# Mutations in a minibinder against a Colwelliaceae adhesin domain-containing protein

The target was an adhesin domain-containing protein from Colwelliaceae.

Target sequence: MNKLSVTLPLTLIAMLAGSIQLANAAEKTYSLPLSKPGEPVSIEVEVYRGSVTLVGYKGDTIEISATTSVFSGKDDDLKKVKAPKNSNNNPARSNKGLKSVKSQSTRLEIEEKNNDVEISSEFSNQHVDLVIKVPQRSSIEVELHKGGDISIDGISGSLELEAYGGMITAKNISGPIVAETGQTDIVVSFSNFDKTSPSSLTSHMGNVDITLAKKVAANVNVQTYQGEIFSGLDKDFVVIDEIKKNKKGKKQKIVLGGIMQAKVNGGGQALSLTSYSGNLYIRKAK

Starting binder sequence: GFEEFKRELKELLEAVVRSFDFPFEKMTEEEFKAKLNEVKRAQMKAYGKYLDEVAGELTREEKKEFRQYAYALVHAMSQGLRRKYDEAKS

Structure prediction before any mutation:
Amino acid sequence: MNKLSVTLPLTLIAMLAGSIQLANAAEKTYSLPLSKPGEPVSIEVEVYRGSVTLVGYKGDTIEISATTSVFSGKDDDLKKVKAPKNSNNNPARSNKGLKSVKSQSTRLEIEEKNNDVEISSEFSNQHVDLVIKVPQRSSIEVELHKGGDISIDGISGSLELEAYGGMITAKNISGPIVAETGQTDIVVSFSNFDKTSPSSLTSHMGNVDITLAKKVAANVNVQTYQGEIFSGLDKDFVVIDEIKKNKKGKKQKIVLGGIMQAKVNGGGQALSLTSYSGNLYIRKAK
Amino acid sequence: GFEEFKRELKELLEAVVRSFDFPFEKMTEEEFKAKLNEVKRAQMKAYGKYLDEVAGELTREEKKEFRQYAYALVHAMSQGLRRKYDEAKS
Repeated sequence: MNKLSVTLPLTLIAMLAGSIQLANAAEKTYSLPLSKPGEPVSIEVEVYRGSVTLVGYKGDTIEISATTSVFSGKDDDLKKVKAPKNSNNNPARSNKGLKSVKSQSTRLEIEEKNNDVEISSEFSNQHVDLVIKVPQRSSIEVELHKGGDISIDGISGSLELEAYGGMITAKNISGPIVAETGQTDIVVSFSNFDKTSPSSLTSHMGNVDITLAKKVAANVNVQTYQGEIFSGLDKDFVVIDEIKKNKKGKKQKIVLGGIMQAKVNGGGQALSLTSYSGNLYIRKAK
Repeated sequence: GFEEFKRELKELLEAVVRSFDFPFEKMTEEEFKAKLNEVKRAQMKAYGKYLDEVAGELTREEKKEFRQYAYALVHAMSQGLRRKYDEAKS
């Protein structure tokens, strides 16, 4: 199956006006057996550039599909071939008459020991799109340094998700989640909510949008510096953060404000939503 | 090294802020928020380009720290711009 790629790397979009080229997608699939089937699984995924889709299921193996798709379009590459000199004083070899050929291989490293799984891609200009099926009770850490989205479905274990510019979507989760993205939205639906560990969703520039199943009990904490809060909860948010700063002498300074809270279904563990620039949406499932 | 990369990143993000014009007294709150977001997007784009230049010399932990440092810089500079805007409107 061919994957059409029209995307230049972020660093090249501003520098190159290129034409679209068809890219061959290289898909690799295999089943990773676990040392201790049926026991808890911990999975760490690190991708420099690309996307990660992770789906929980009732199996005892980890199924990994990796797709690499990257090409720059027709663009200023002809100019670079014709003008090989640069400003760094290194002797330059002439690229005159040569065609630039990009490598299509991407190296993935997959390690498993005692149900601890590490999946990582090397630094490269290529995108790596991962689709991973995992036991639904697994503990998951995903980190994207650049590039696309993190998409999670059906995980009851813990989630730690870090994206740079991509959207984080987590559907049908019931364990604790810590998620952070820089430029876009976080969207999470909770089928249940962990009673022992707090959760935190932070978007620096985008929205944070959650949906709570009717049975969820939580202390929902919210803070946005430049956005608005839209709530479908029955109860109003109230200020809960009182910052006391005692100074020497006889004066006591109390600073109020910052975090507001709504207790859902009598309250529970903290679920904190933060955005600097975006809106916060708190919805109840129908 | 890593500390040198952090210093260079700070200088880069400061230069991005300086490239924008903020006529604070003439701006509405909505106009200020919009321009501030434009600056933040430009800063994160500059961070991403610089990361591509140095990532091969960073460990996994250093890449995480570098991203958090970039966010901290962006927020600190945004707070400074907000303060200047608020002062111009007082």

All structures and binding effects described here were computed, not measured.

## Step 1: A55L

The starting binder served as the first template, the best design so far. Its Ala55, in helix 2, packed against target Tyr48 and Phe123. The A55L variant was predicted to bind less tightly than the template. Leucine met the same two rings, but the binder shifted, suggesting too little room for the larger side chain.

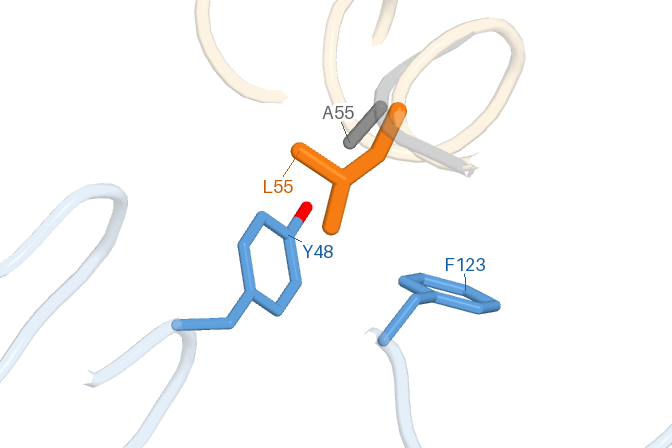
A55L beside target Tyr48 and Phe123, with the old binder overlaid on the new pose (old side chain gray, new orange, target residues blue). Throughout, dashed lines are the polar contacts of just the one model drawn; some don't hold up in repeat predictions, and the text doesn't count them.

## Step 2: R67A

Binder Arg67, in helix 3, formed salt bridges with target Glu143 and Glu162 and a hydrogen bond with His145. Following R67A, the complex showed impaired predicted binding. Alanine made no steady contact, and the binder moved. New packing between binder Met44 and target Met205 apparently could not make up for the lost charge pairing.

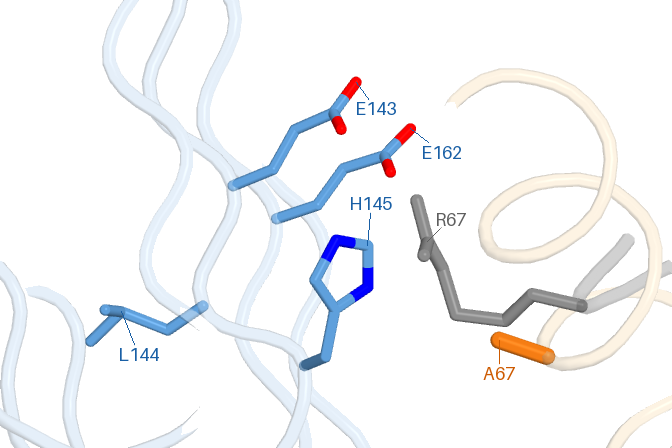
R67A with target Glu143, Leu144, His145 and Glu162.

## Step 3: S19Q

Binder Ser19, in helix 1, had no stable contact with the target. The S19Q variant was expected to associate about as readily as the template and was not kept. Glutamine made no stable contact either, so this polar exchange probably lay too far away to matter.

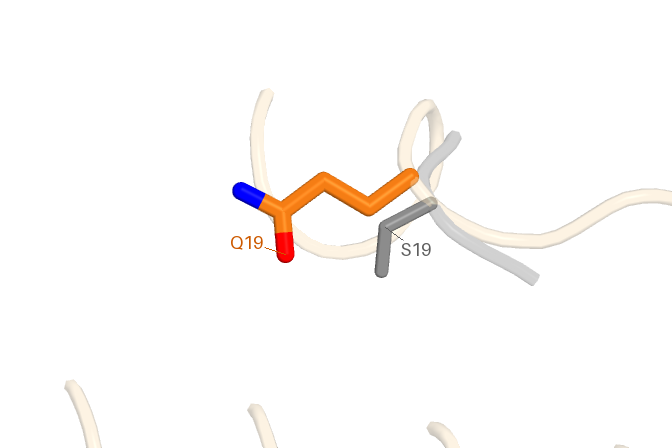
S19Q, with no target residue near enough to draw.

## Step 4: L51R

Binder Leu51, in helix 2, rested against target Tyr48 and Lys146. In the prediction, L51R greatly hindered binding. Arginine hydrogen-bonded to the backbone of target His145 but gave up the leucine's packing. Binder Gly48 and Asp52 also lost contacts with target Lys146, and Asp52 lost its salt bridge to target Arg49. A positive charge probably suited this partly hydrophobic, already basic patch poorly.

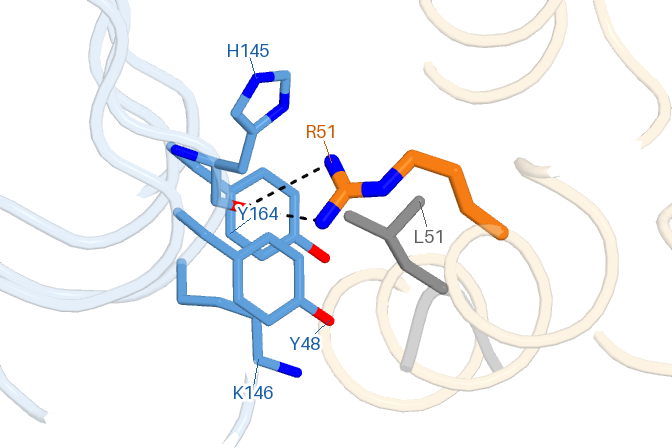
L51R with target Tyr48, His145, Lys146 and Tyr164.

## Step 5: R67W

Tryptophan replaced binder Arg67, the partner of target Glu143, Glu162 and His145. The R67W variant was predicted to bind far less tightly than the template. It could not be placed reliably on the target, leaving its contacts unknown. With both a small and a bulky neutral replacement faring worse, the site appeared to need a positive charge.

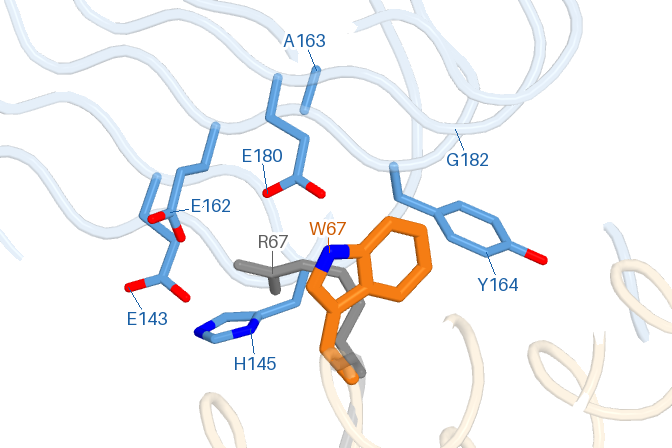
R67W overlaid on the template's pose, near target Glu143, His145, Glu162 and Tyr164.

## Step 6: V16I

Binder Val16, in helix 1, made no lasting target contact. Following V16I, the modelled complex showed improved binding, and the variant became the template. Isoleucine also stayed off the interface, but binder Met44 gained packing with target Gly182, and binder Tyr71 with target Tyr164, while binder His75 left target His204. The extra carbon may have adjusted how the helices packed together, an indirect effect that the contacts could not establish.

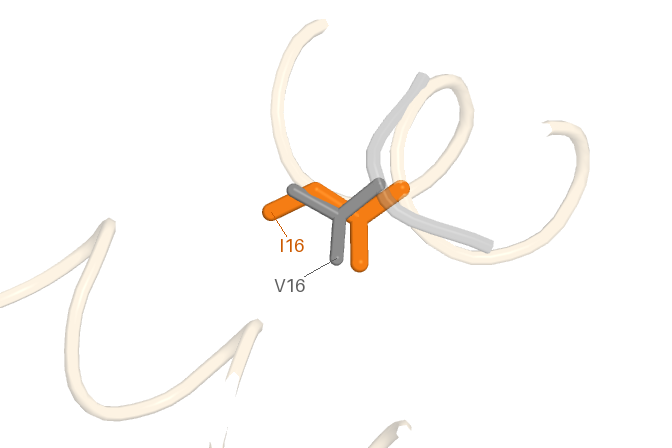
V16I, with no target residue within drawing range.

## Step 7: Y71T

Binder Tyr71, in helix 3, lay against target Tyr164, Glu180, Gly182 and His204 and hydrogen-bonded to the Gly182 backbone. The Y71T variant was expected to associate much less readily than the template. Threonine reached only His204. Binder Met44 also lost target Gly182, and binder Gln68 its hydrogen bond to target Glu180. The short side chain probably could not cover the surface that the ring had spanned.

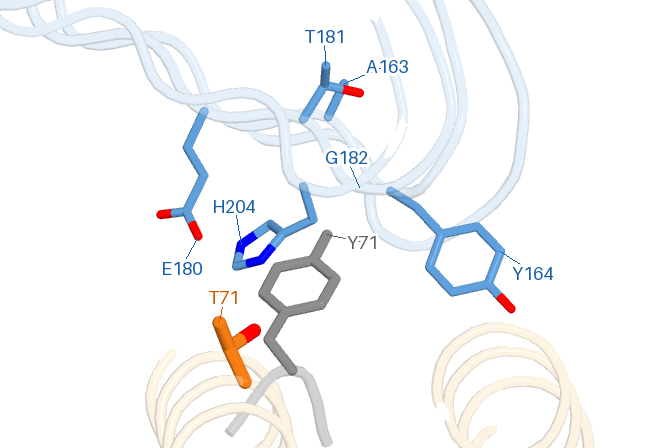
Y71T with target Tyr164, Glu180, Gly182 and His204.

## Step 8: K64N

In the template, binder Lys64 of helix 3 only grazed target Glu143 and Glu162. K64N was computed to hinder binding severely. Asparagine was equally peripheral, but binder Arg67 lost its salt bridge to target Glu143, and the Met44 and Tyr71 packing gained in step 6 disappeared, although binder His75 regained target His204. Lysine's charge may have favored this acidic surface even without close contact.

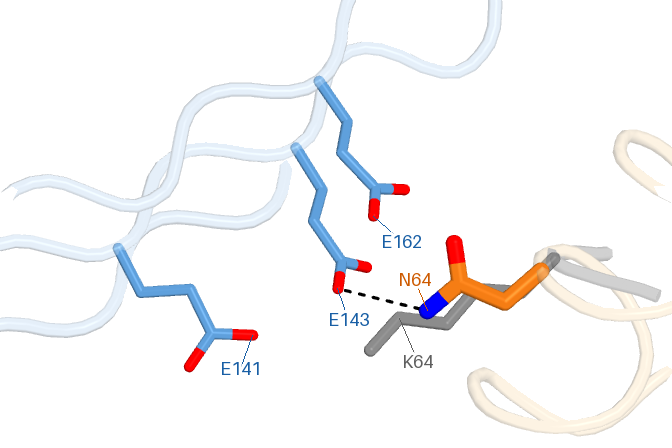
K64N with target Glu141, Glu143 and Glu162.

## Step 9: K33Y

Binder Lys33, in helix 2, made marginal contact with target Gln226. The K33Y variant was predicted to bind about as well as the template and was set aside. Tyrosine packed against target Gln226 and Leu256, and binder Lys40 gained a hydrogen bond to Gln226. These additions at the rim evidently contributed little overall.

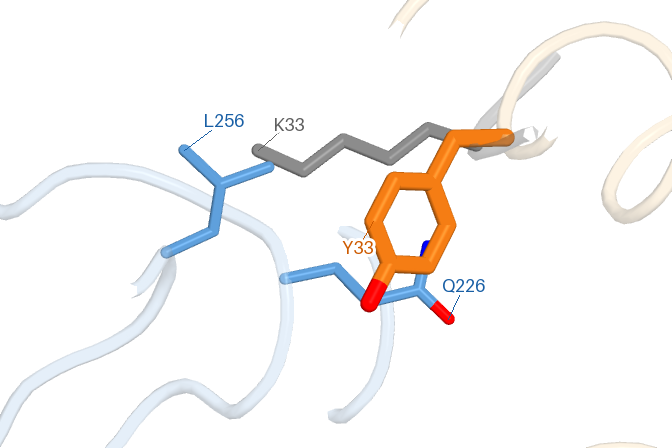
K33Y with target Gln226 and Leu256.

## Step 10: K45T

Binder Lys45, in helix 2, brushed target Tyr164. Following K45T, the complex showed impaired predicted binding. Threonine contacted target Leu78, and binder Arg41 packed against target Met205, but binder Met44 lost target Gly182 and binder Tyr71 lost target Tyr164. Those central contacts may have mattered more than the new ones.

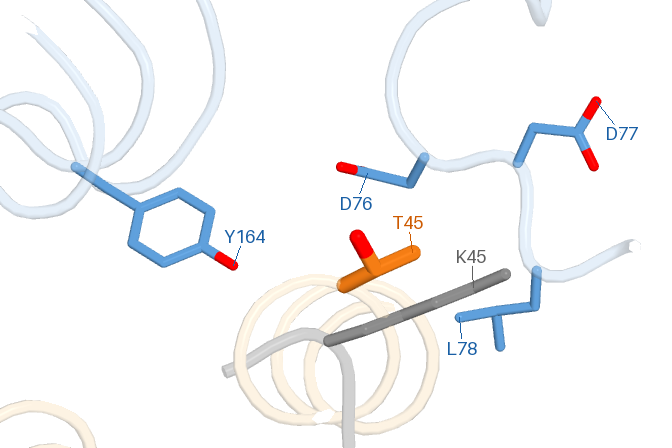
K45T with target Asp76, Asp77, Leu78 and Tyr164.

## Step 11: H75Y

Binder His75, in helix 3, sat against target Tyr225 and Tyr276. The H75Y variant was expected to associate far less readily than the template. Tyrosine retained only Tyr276, the binder shifted, and binder Tyr71 lost its packing with target Tyr164. The longer side chain probably did not fit where the compact imidazole had.

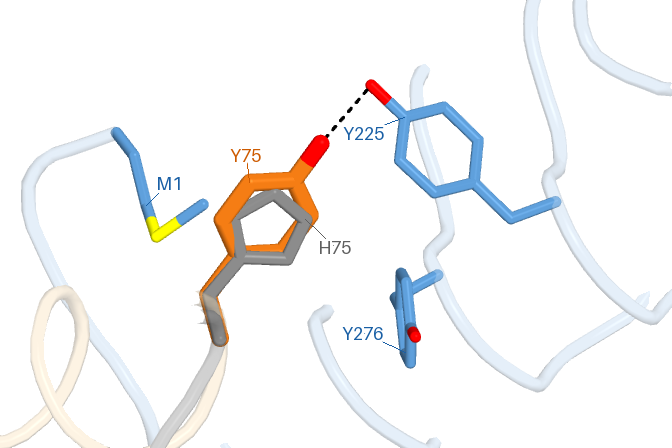
H75Y with target Met1, Tyr225 and Tyr276, the old binder overlaid on the new pose.

## Step 12: A70L

Binder Ala70, in helix 3, had no persistent target contact. In the prediction, A70L helped binding, and it joined V16I in the template. Leucine reached target Tyr164, already flanked by binder Met44, Tyr47 and Tyr71. Fuller hydrophobic cover of that ring probably outweighed the loss of packing between binder Met44 and target Gly182.

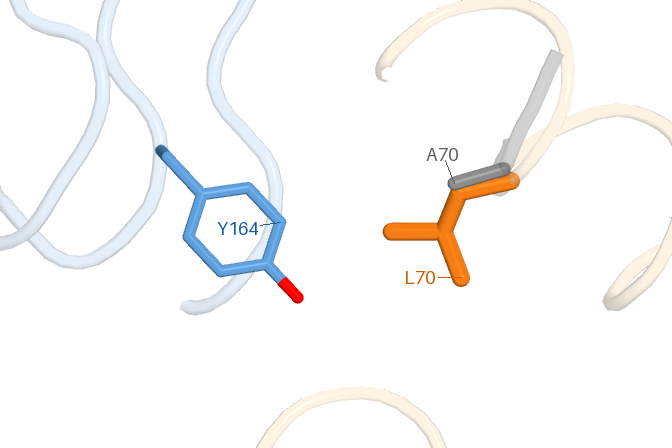
A70L with target Tyr164.

## Step 13: R60W

Binder Arg60, in helix 3, formed salt bridges with target Glu44, Glu141 and Glu143 and packed against Glu46. The R60W variant was predicted to bind about as well as the template and was not adopted. Tryptophan lay across target Glu46, Val47, Tyr48, Ser121, Glu122 and His145, hydrogen-bonding to Glu122. Binder Lys63 gained packing with target Tyr48, and binder Arg67 a hydrogen bond to target His145. The broader contact plausibly offset the lost salt bridges.

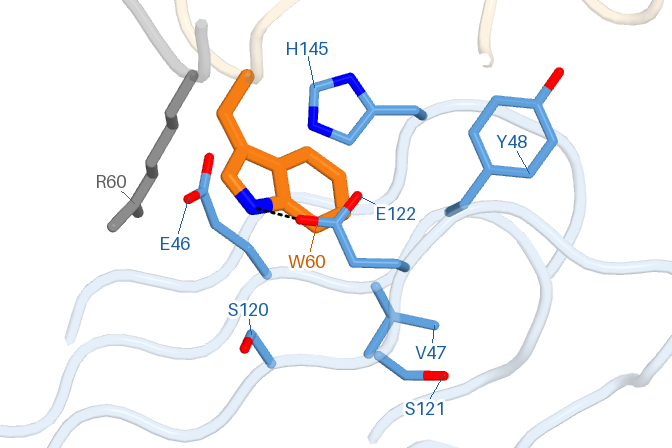
R60W with target Glu46, Val47, Tyr48, Ser121, Glu122 and His145.

## Step 14: Y71Q

Glutamine replaced binder Tyr71, which covered target Tyr164, Glu180, Gly182 and His204. Following Y71Q, the modelled complex showed severely impaired binding. Glutamine scarcely reached the last three, and the binder shifted. Binder Asn37, Arg60 and Gln68 lost polar links to target Gln226, Glu143 and Glu180, respectively. As with threonine, a polar group apparently could not substitute for the broad ring.

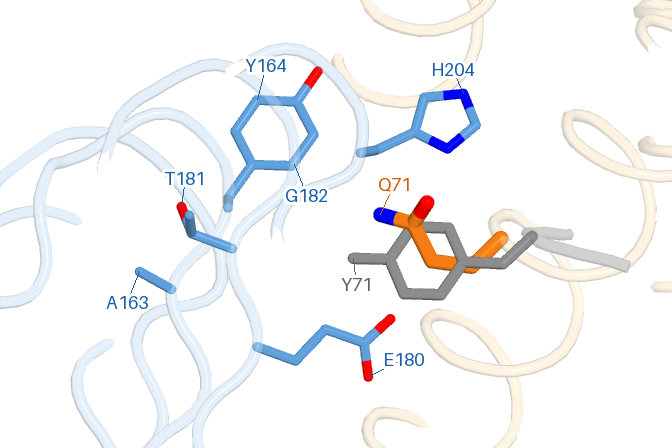
Y71Q with target Tyr164, Glu180, Gly182 and His204.

## Step 15: M44F

Binder Met44, in helix 2, packed against target Tyr164 and Gln183 and made a backbone hydrogen bond with Tyr164. The M44F variant was expected to associate about as readily as the template, which stayed unchanged. Phenylalanine preserved these contacts and added target Gly182, His204 and Met205. Either large hydrophobic residue seemed adequate, though the contacts did not explain why the extra packing brought no gain.

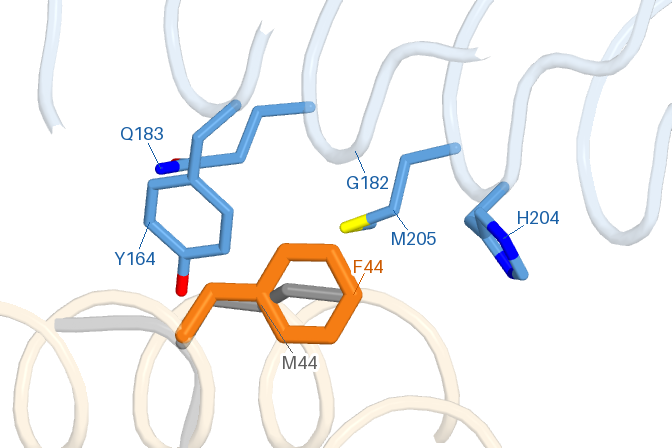
M44F with target Tyr164, Gly182, Gln183, His204 and Met205.

## Step 16: K40A

Binder Lys40, in helix 2, packed against target Met205 and hydrogen-bonded to Ser277. K40A was computed to be roughly binding-neutral and was not retained. Alanine still touched Met205, and binder Lys63 gained packing with target Tyr48. The lost hydrogen bond was probably worth little.

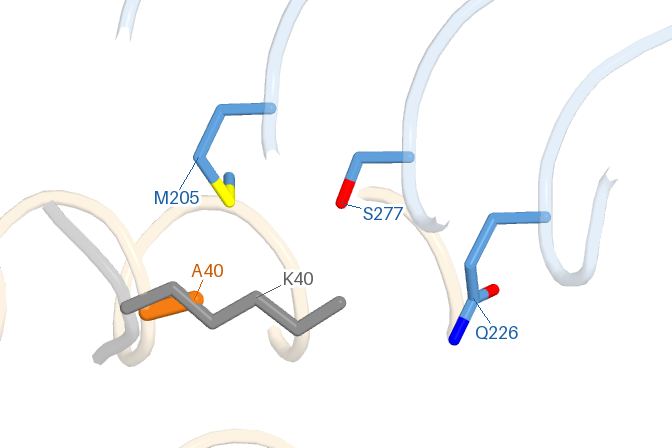
K40A with target Met205, Gln226 and Ser277.

## Final design

The best design carried V16I and A70L. It was predicted to bind far better than the starting binder, with a confidently modelled interface.

Final binder sequence: GFEEFKRELKELLEAIVRSFDFPFEKMTEEEFKAKLNEVKRAQMKAYGKYLDEVAGELTREEKKEFRQYLYALVHAMSQGLRRKYDEAKS

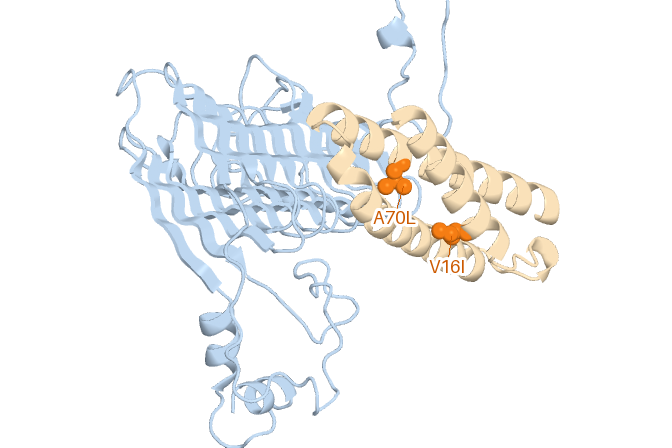
The final complex, with the target pale blue, the binder pale orange and the mutated side chains as orange spheres.

## What the predictions favored

Helices 2 and 3 carried the interface. The predictions favored hydrophobic cover around target Tyr164, supplied by binder Tyr47, Leu70, Tyr71 and methionine or phenylalanine at position 44. Tyr71, which also spanned target Glu180, Gly182 and His204, tolerated neither smaller polar replacement. Behind the interface, isoleucine was preferred to valine at binder position 16.

The target's acidic strands, bearing Glu141, Glu143 and Glu162, favored positive charge at binder Arg67 and Lys64, whereas position 60 accepted arginine or tryptophan. The patch around target Tyr48, Arg49 and Lys146 suited binder Leu51 and the small Ala55, with the unvaried Asp52 supplying a negative charge. Binder His75 fitted against target Tyr225 and Tyr276.

The predictions argued against neutralizing binder positions 64 or 67, placing a positive charge at 51, enlarging 55 or 75, shrinking 71, or exchanging Lys45 for threonine. The mutations tried at 19, 33 and 40 made little difference.